# Shaping an antibody Fv against a phosphopantetheine binding protein

The surface our antibody covers is mostly helical, with loop residues at either end, and it mixes exposed hydrophobic side chains with arginines. It belongs to a phosphopantetheine binding protein from Streptomycetaceae. Every structure and binding change here is a computed prediction, not an observation.

Target: MEATQEETVLAIVRDVLGRPELSPDDDLFDHGGTSLSFVRVLARINQDLGVRVSATALGGVATPRNLAACAAAAAVPAVTAAES

Starting Fv: VH: EVQLVQSGAEVKKPGSSVKVSCKASGGSFINYLFSWVRQAPGQGLEWMGVISPGYGFTNYAQKFQGRVTITADESTSTAYMELSSLRSEDTAVYYCARQNILGFYFESWGQGTLVTVSS VL: NFMLTQPHSVSESPGKTVTISCTRSSGSIDSKSVQWYQQRPGSAPTTVIYEGNKRASGVPDRFSGSIDSSSNSASLTISGLKTEDEADYYCQSENDEEDFTVFGGGTKLTVL

Here is the predicted structure of the unmutated complex.
């Protein structure tokens, strides 16, 4: 069974912060996250999912759900979207 | 093996701004952090801020908040540090340094750029 | 933010051993986040020790690093001192607070 991107991102955030109870709607900065752990989450998403999520694309909402949504958006090639 | 090459020395008047460049060659740019560290004559190392070009992340030391701006140009693999409202106390050698995002140490340092602020 | 405190200067004779301390003011010191840099006059710093006790490439094995949790400090030890070791030495640690990283004040090593 394949985990969804949201499930994968949630697992990354939980692992980096050491908080297995963190929910998809919990902003990591409200649950022990720092600038350093945040950039580690972005690097882990790049390593595990092959996509680069920009900090500015999050719009100040650093929840696993929003990170996953930004990751899904980053996976869509701009050239493919423009040509369709 | 990355080399960080910085722009040349500058002489500035109080109240002006300076912008120092740091070009990364022979190594990766987008997947690293780039910090700016300064050193006044006879003094220690002082961290000013960091940028992650690949993730759009910046963090500035509280001491310099409001006066420092760190940017990057991915197409030229160049980081920039701009310091405004210069004072004589800002006379220093300014270094850029590359950090691994998953590690926490400065792997490579630029040669330094002397900025002299004098009236 | 925490501070990293180093002695301002240390001196010792060639062939002897010197230890430079780096004490963290608040919060527990973490070996994985402590680095040491050497800076010779007129030169940029270079990495000597990273992650508490790992030597950077090309660094002689007479350089070593350690952590003492009871004193909340890191140490750089240089055995078999050579005149070429005369330099400024800085400890550095990552910060989980406001500033991303913190440097110690630096230690001037004189080899007499």
């Amino acid at each position: 069974m394949e985990a969804t991107q949201e499930e994968t991102v949630l697992a990354i955030v939980r692992d980096v912060l050491g908080r297995p109870e963190l929910s998809p709607d919990d902003d990591l900065f409200d649950h022990g996250g720092t600038s350093l752990s945040f950039v580690r989450v972005l690097a882990r998403i790049n390593q595990d999912l092959g996509v680069r999520v920009s900090a500015t694309a999050l719009g100040g909402v650093a929840t696993p759900r929003n990170l996953a949504a930004c990751a899904a958006a980053a996976a869509v090639p701009a050239v493919t979207a423009a040509e369709s | 093996e990355v080399q960080l090459v910085q722009s040349g020395a500058e002489v500035k008047k109080p109240g002006s701004s300076v912008k120092v460049s740091c070009k990364a060659s022979g190594g990766s740019f987008i997947n690293y952090l780039f910090s700016w560290v300064r050193q006044a004559p006879g003094q220690g190392l002082e961290w000013m801020g960091v940028i992650s070009p690949g993730y759009g992340f910046t963090n500035y030391a509280q001491k310099f908040q409001g006066r420092v701006t760190i940017t990057a140009d991915e197409s030229t693999s160049t980081a920039y540090m701009e310091l405004s409202s210069l004072r004589s106390e800002d006379t220093a050698v300014y270094y850029c340094a590359r950090q691994n995002i998953l590690g926490f140490y400065f792997e490579s340092w630029g040669q330094g750029t002397l900025v002299t602020v004098s009236s | 933010n925490f501070m990293l405190t180093q002695p301002h200067s240390v001196s010792e004779s060639p062939g002897k051993t010197v230890t430079i301390s780096c004490t963290r003011s608040s919060g527990s010191i973490d070996s994985k986040s402590v680095q040491w840099y050497q800076q010779r006059p007129g030169s940029a710093p270079t990495t000597v020790i990273y992650e508490g006790n790992k030597r950077a490439s090309g660094v002689p094995d007479r350089f070593s690093g350690s952590i003492d949790s009871s004193s909340n400090s890191a140490s750089l030890t240089i055995s078999g001192l050579k005149t070429e070791d005369e330099a400024d030495y800085y400890c550095q640690s990552e910060n989980d607070e406001e500033d991303f990283t913190v440097f110690g004040g630096g230690t001037k090593l004189t080899v007499l």

Binder residues are labelled VH or VL, and unlabelled residues are the target's. Numbering runs sequentially along each chain. We compare each design with the parent, meaning the best design so far.

## VL F100T

We begin in CDR-L3 with VL F100T, which underperforms in silico. In the parent, VL Phe100 rests against Leu36. The smaller threonine may cover that leucine poorly, but the variant cannot be placed reliably on the target.

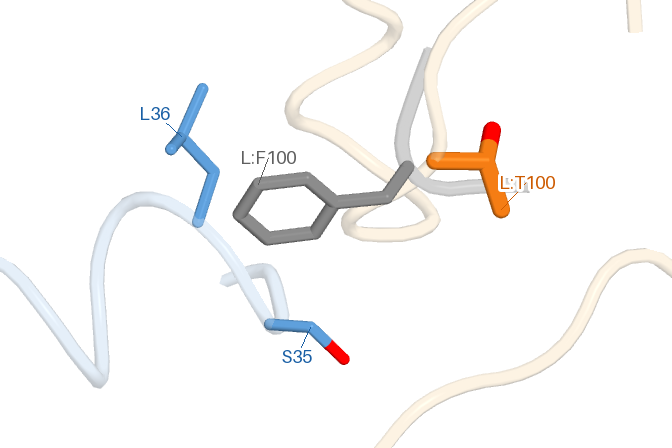
VL F100T overlaid on the parent's pose near Ser35 and Leu36, with the old side chain gray, the new one orange and target residues blue. The close-ups each come from a single predicted structure, whose polar contacts are dashed; the text follows the consensus of the predictions, so the two can differ.

## VH G54D

In CDR-H2, VH G54D also gives a predicted loss. The glycine only grazes Arg52. You might expect an acid to pair with that arginine, but no dependable pose emerges. Perhaps the turn needs glycine's flexibility.

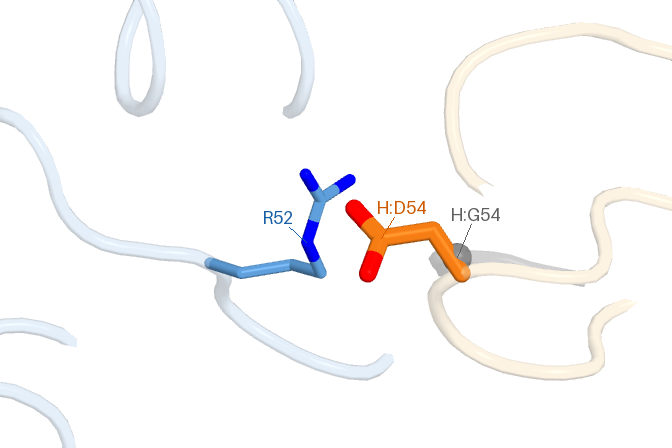
VH G54D beside Arg52, overlaid on the parent's pose.

## VL S33P

VL S33P, in CDR-L1, brings a large predicted gain and becomes the parent. Neither serine nor proline keeps steady contact with the target, so the effect looks indirect, possibly through a stiffer loop.

Elsewhere, the VH Gly54 backbone now hydrogen-bonds to Arg52, and VH Leu102 settles against Arg40 and Ala43. VH Asn31 gives up its hydrogen bond to Arg52, and VL Glu94 leaves Leu36.

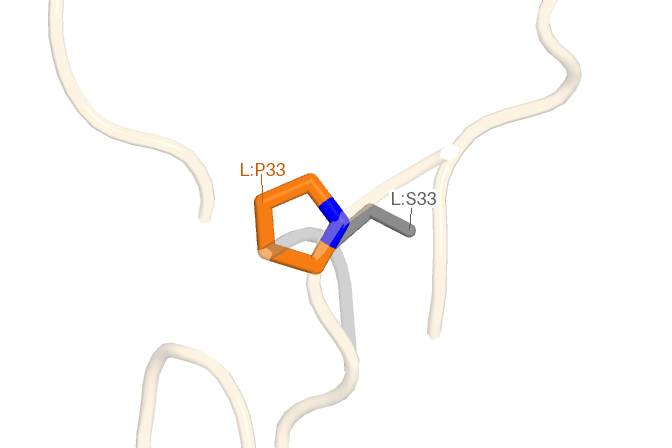
VL S33P, with the old binder overlaid on the new pose and no target residue close enough to draw.

## VH F104E

In CDR-H3, VH F104E outperforms the parent in silico. The phenylalanine lies against Arg40, whereas the glutamate only brushes it. Packing therefore does not explain the result, though attraction between opposite charges might. We carry this substitution forward with VL S33P.

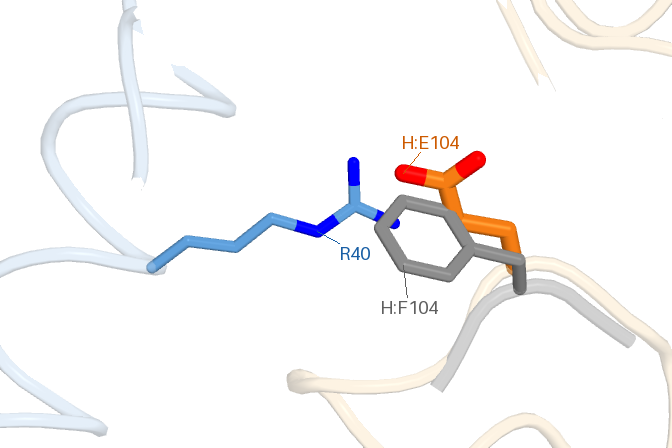
VH F104E next to Arg40.

## VH L102D + VL D99W

Combining VH L102D + VL D99W produces a large predicted loss. In the parent's CDR-H3, VH Leu102 spans Ala43, Arg44 and Gln47, while aspartate hardly reaches Arg44. In CDR-L3, VL Asp99 nestles against Thr34 and Leu36, hydrogen-bonding to the threonine and the leucine's backbone. Tryptophan keeps only the Leu36 packing.

VH Ile101 also lets go of Val39 and Arg40, although VH Asn31 picks up Ala43 and Asn46. We cannot divide the blame between the substitutions.

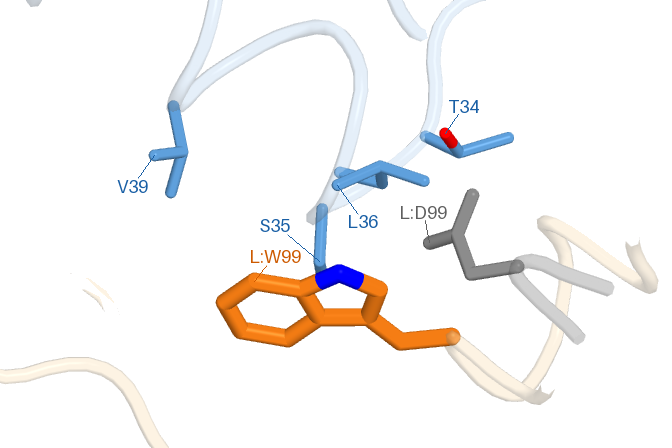
VL D99W with Thr34, Ser35, Leu36 and Val39.

## VH S52N

With VH S52N in CDR-H2, the design underperforms sharply in silico. The serine sits just within reach of Val39, and the asparagine variant has no trustworthy pose. A reasonable guess is that this spot has little room for a larger side chain.

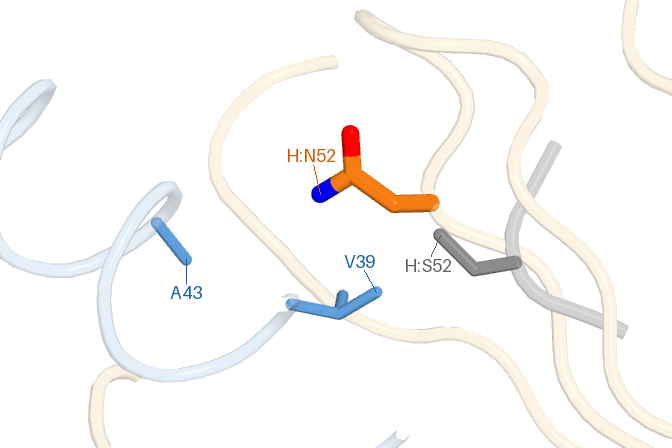
VH S52N near Val39 and Ala43.

## VL D99Q

VL D99Q comes out as a predicted loss. Glutamine still leans on Thr34 and finds the Ser35 backbone, but aspartate's hydrogen bonds to Thr34 and the Leu36 backbone disappear. Backbone amides at the start of a helix often welcome a short, negatively charged side chain, which may be aspartate's advantage.

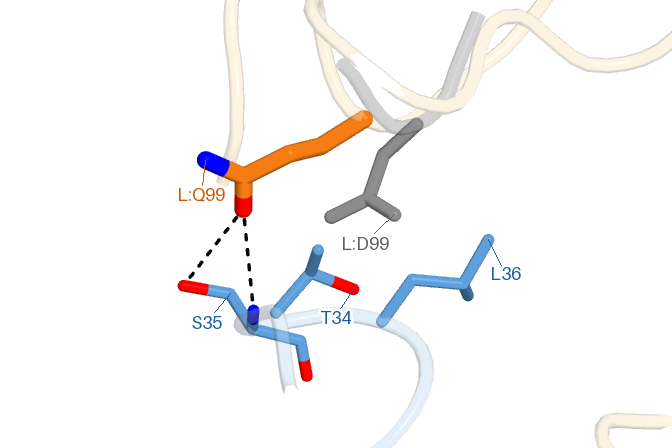
VL D99Q with Thr34, Ser35 and Leu36.

## VH L102E

Back in CDR-H3, VH L102E underperforms in silico. Glutamate retains leucine's contact with Arg44 but drops Ala43 and Gln47. VH Asn31 gains a hydrogen bond to Asn46, and the framework's VH Glu74 forms a salt bridge with Arg52, yet these do not compensate. Nearby Asp48 may make an acid unwelcome despite Arg44.

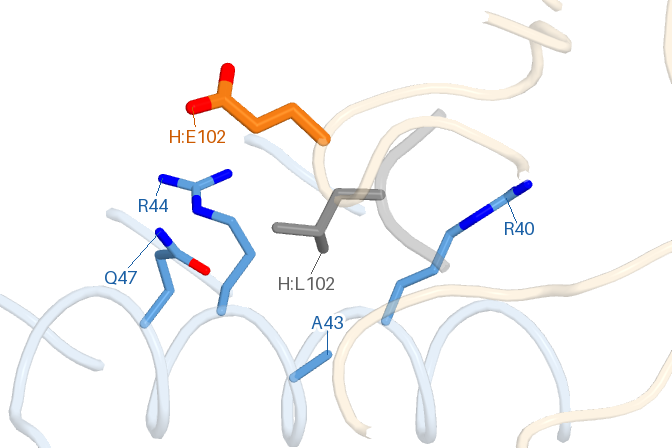
VH L102E among Arg40, Ala43, Arg44 and Gln47.

## VH I30L + VH I101T

For VH I30L + VH I101T, the predicted loss is large. In CDR-H1, VH Ile30 presses on Arg52, which leucine merely skims. In CDR-H3, VH Ile101 covers Val39, Arg40 and Ala43, and its backbone hydrogen-bonds to Arg40. Threonine keeps only Ala43 and adds a hydrogen bond to Gln47.

Meanwhile, VH Asn31 replaces VH Leu102 against Ala43. Poorer hydrophobic packing is a plausible cause, at either substituted position or both.

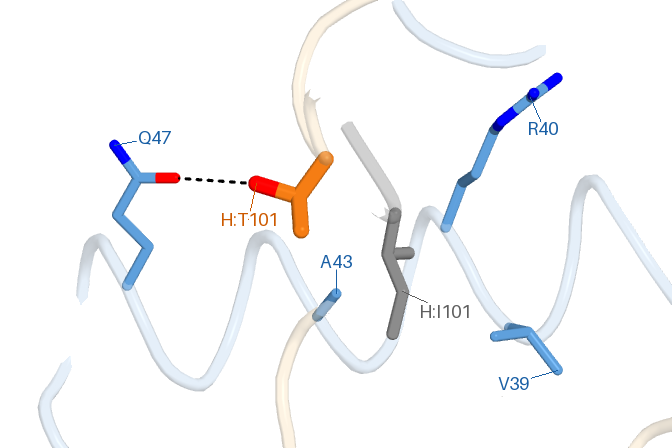
VH I101T with Val39, Arg40, Ala43 and Gln47.

## VH Y55N + VL D99M

The pair VH Y55N + VL D99M underperforms by a wide margin in silico. In the parent's CDR-H2, VH Tyr55 lies across Val39, Leu42, Ala43 and Arg52. Asparagine lacks that broad ring, and methionine cannot reproduce the hydrogen bonds of VL Asp99. Either could matter, but the variant's pose is too uncertain to tell us.

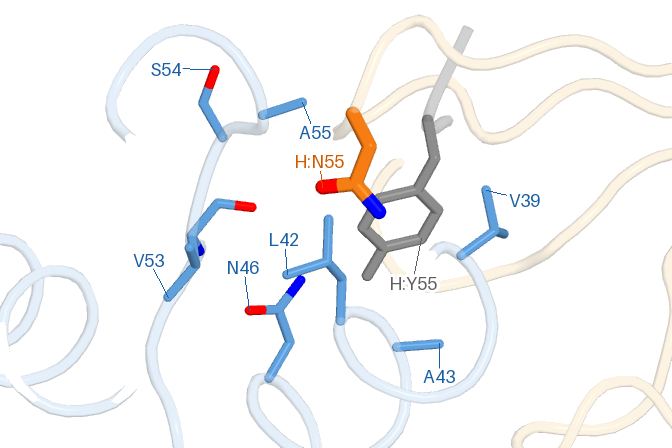
VH Y55N with target residues including Val39, Leu42, Ala43 and Asn46.

## VH I101Y

VH I101Y yields a predicted loss. Tyrosine lies against Arg44 and Gln47, away from isoleucine's place on Val39, Arg40 and Ala43. Its neighbour VH Leu102 loses Ala43 and Gln47, while VH Asn31 gains Ala43 and Asn46. The ring may be too bulky for the loop to sit comfortably.

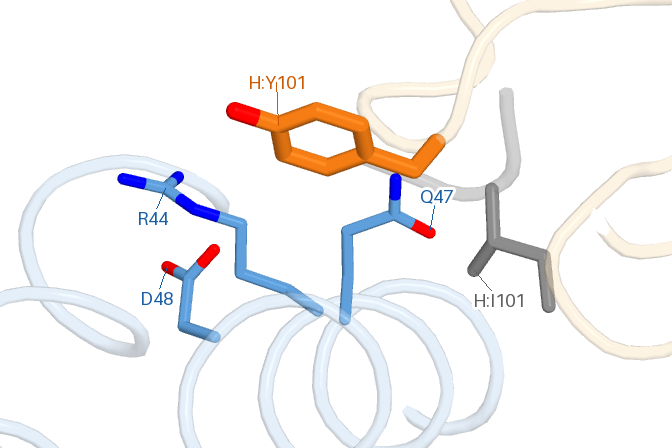
VH I101Y near Arg44, Gln47 and Asp48, with the old binder overlaid on the new pose.

## VH Y55Q

On its own, VH Y55Q causes a large predicted loss. Of tyrosine's partners, glutamine keeps Val39 and loses Leu42, Ala43 and Arg52. VH Leu102 also comes away from Ala43 and Gln47. With this position isolated, we have better grounds to infer that the patch favors a broad aromatic face.

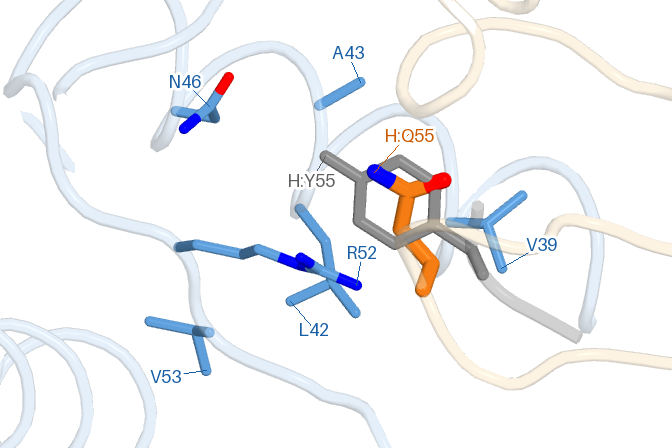
VH Y55Q with target residues including Val39, Leu42, Ala43 and Arg52.

## VH I101T + VL D99T

Together, VH I101T + VL D99T underperform heavily in silico, and the pose shifts. VH Thr101 scarcely meets Ala43 and lacks isoleucine's hold on Val39 and Arg40. VL Thr99 makes no lasting contact where aspartate holds Thr34 and Leu36. Weakening separate anchors at once may let the Fv slide.

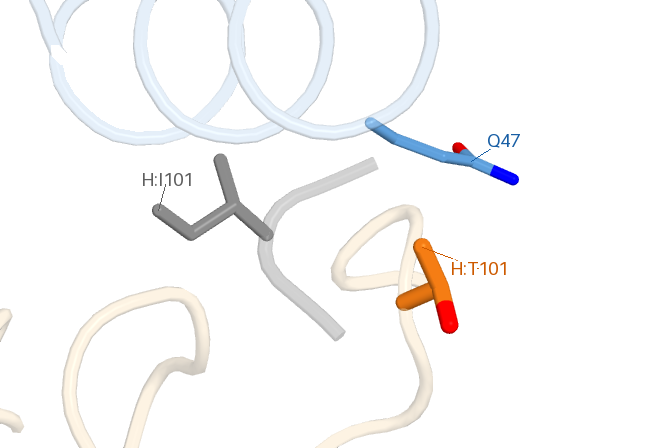
VH I101T near Gln47, with the old binder overlaid on the new pose.

## VH S52L + VH F57P

Within CDR-H2, VH S52L + VH F57P leads to a large predicted loss. Leucine engages Phe38 and Val39, where serine only grazes the valine. Proline trades phenylalanine's packing on Ser35, Leu36 and Val39 for contact with Phe29 and a backbone hydrogen bond to Ser35.

The binder moves. VH Asn31 finds the backbones of Val53 and Ala55, but VH Tyr55 leaves Val39, Leu42 and Ala43, which may be the main cost.

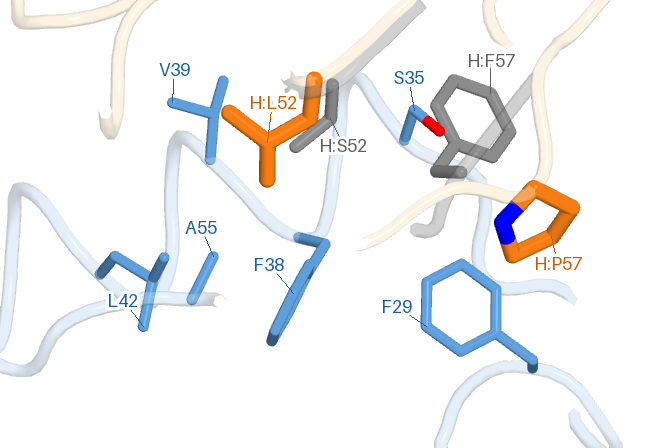
VH S52L + VH F57P near Phe29, Ser35, Phe38 and Val39, with the old binder overlaid on the new pose.

## VH L102Y + VL F100T

VH L102Y + VL F100T delivers a predicted gain, and we keep both. Tyrosine gives up leucine's packing on Ala43 and Gln47, stays against Arg44 and hydrogen-bonds to Asp48. VH Asn31 gains Ala43 and Asn46, while VH Ile101 releases Val39 and Arg40, so those isoleucine contacts appear dispensable here.

Recall that VL F100T underperforms in silico in the starting design, where the phenylalanine touches Leu36. Now neither residue has steady target contact, which may make the exchange tolerable. The tyrosine's hydrogen bond is a tempting explanation, but the credit belongs to the pair.

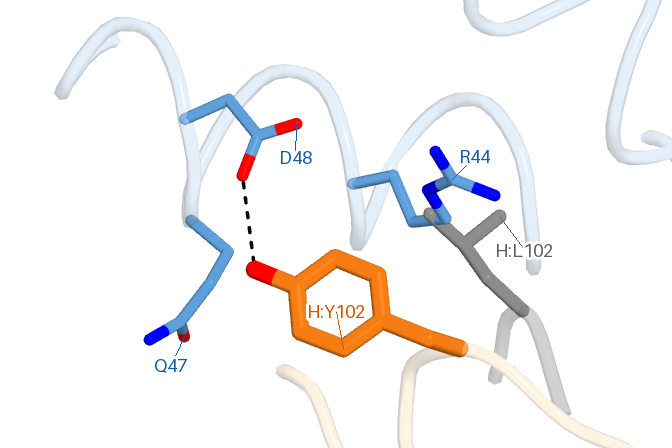
VH L102Y with Arg44, Gln47 and Asp48, with the old binder overlaid on the new pose.

## VH F104E + VH L102Y + VL S33P + VL F100T

The best design overall carries these four substitutions. It far outperforms the start in silico, and its interface is predicted with confidence.

Its sequence: VH: EVQLVQSGAEVKKPGSSVKVSCKASGGSFINYLFSWVRQAPGQGLEWMGVISPGYGFTNYAQKFQGRVTITADESTSTAYMELSSLRSEDTAVYYCARQNIYGEYFESWGQGTLVTVSS VL: NFMLTQPHSVSESPGKTVTISCTRSSGSIDSKPVQWYQQRPGSAPTTVIYEGNKRASGVPDRFSGSIDSSSNSASLTISGLKTEDEADYYCQSENDEEDTTVFGGGTKLTVL

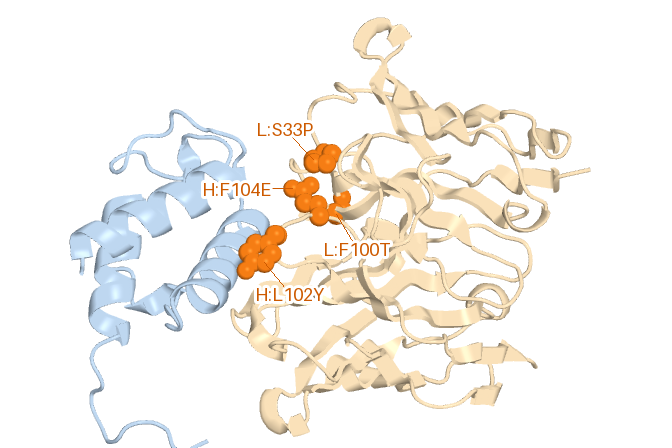
The whole complex, with the target pale blue, the binder pale orange and side chains that differ from the start as orange spheres.

So what does this target want? Over Leu36, Val39, Leu42 and Ala43, the predictions favor aromatic cover from VH Tyr55 and probably VH Phe57, with small residues alongside at VH Ser52 and VH Gly54. Toward Arg44, Gln47 and Asp48, they favor aliphatic VH Ile101 and a large uncharged neighbour such as VH Tyr102.

They also favor well-placed acids: VL Asp99 at Thr34 and the Leu36 backbone, and VH Glu104, which in the best model joins VL Glu94 in salt bridges to Arg40. Arg52 is held by VH Ile30, VH Glu74 and the VH Gly54 backbone. Away from the contacts, VL Pro33 is preferred to serine.

The predictions argue against enlarging VH Ser52 or VH Gly54, putting tyrosine at VH 101 or an acid at VH 102, replacing VL Asp99, and trading the ring of VH Tyr55 for a polar amide.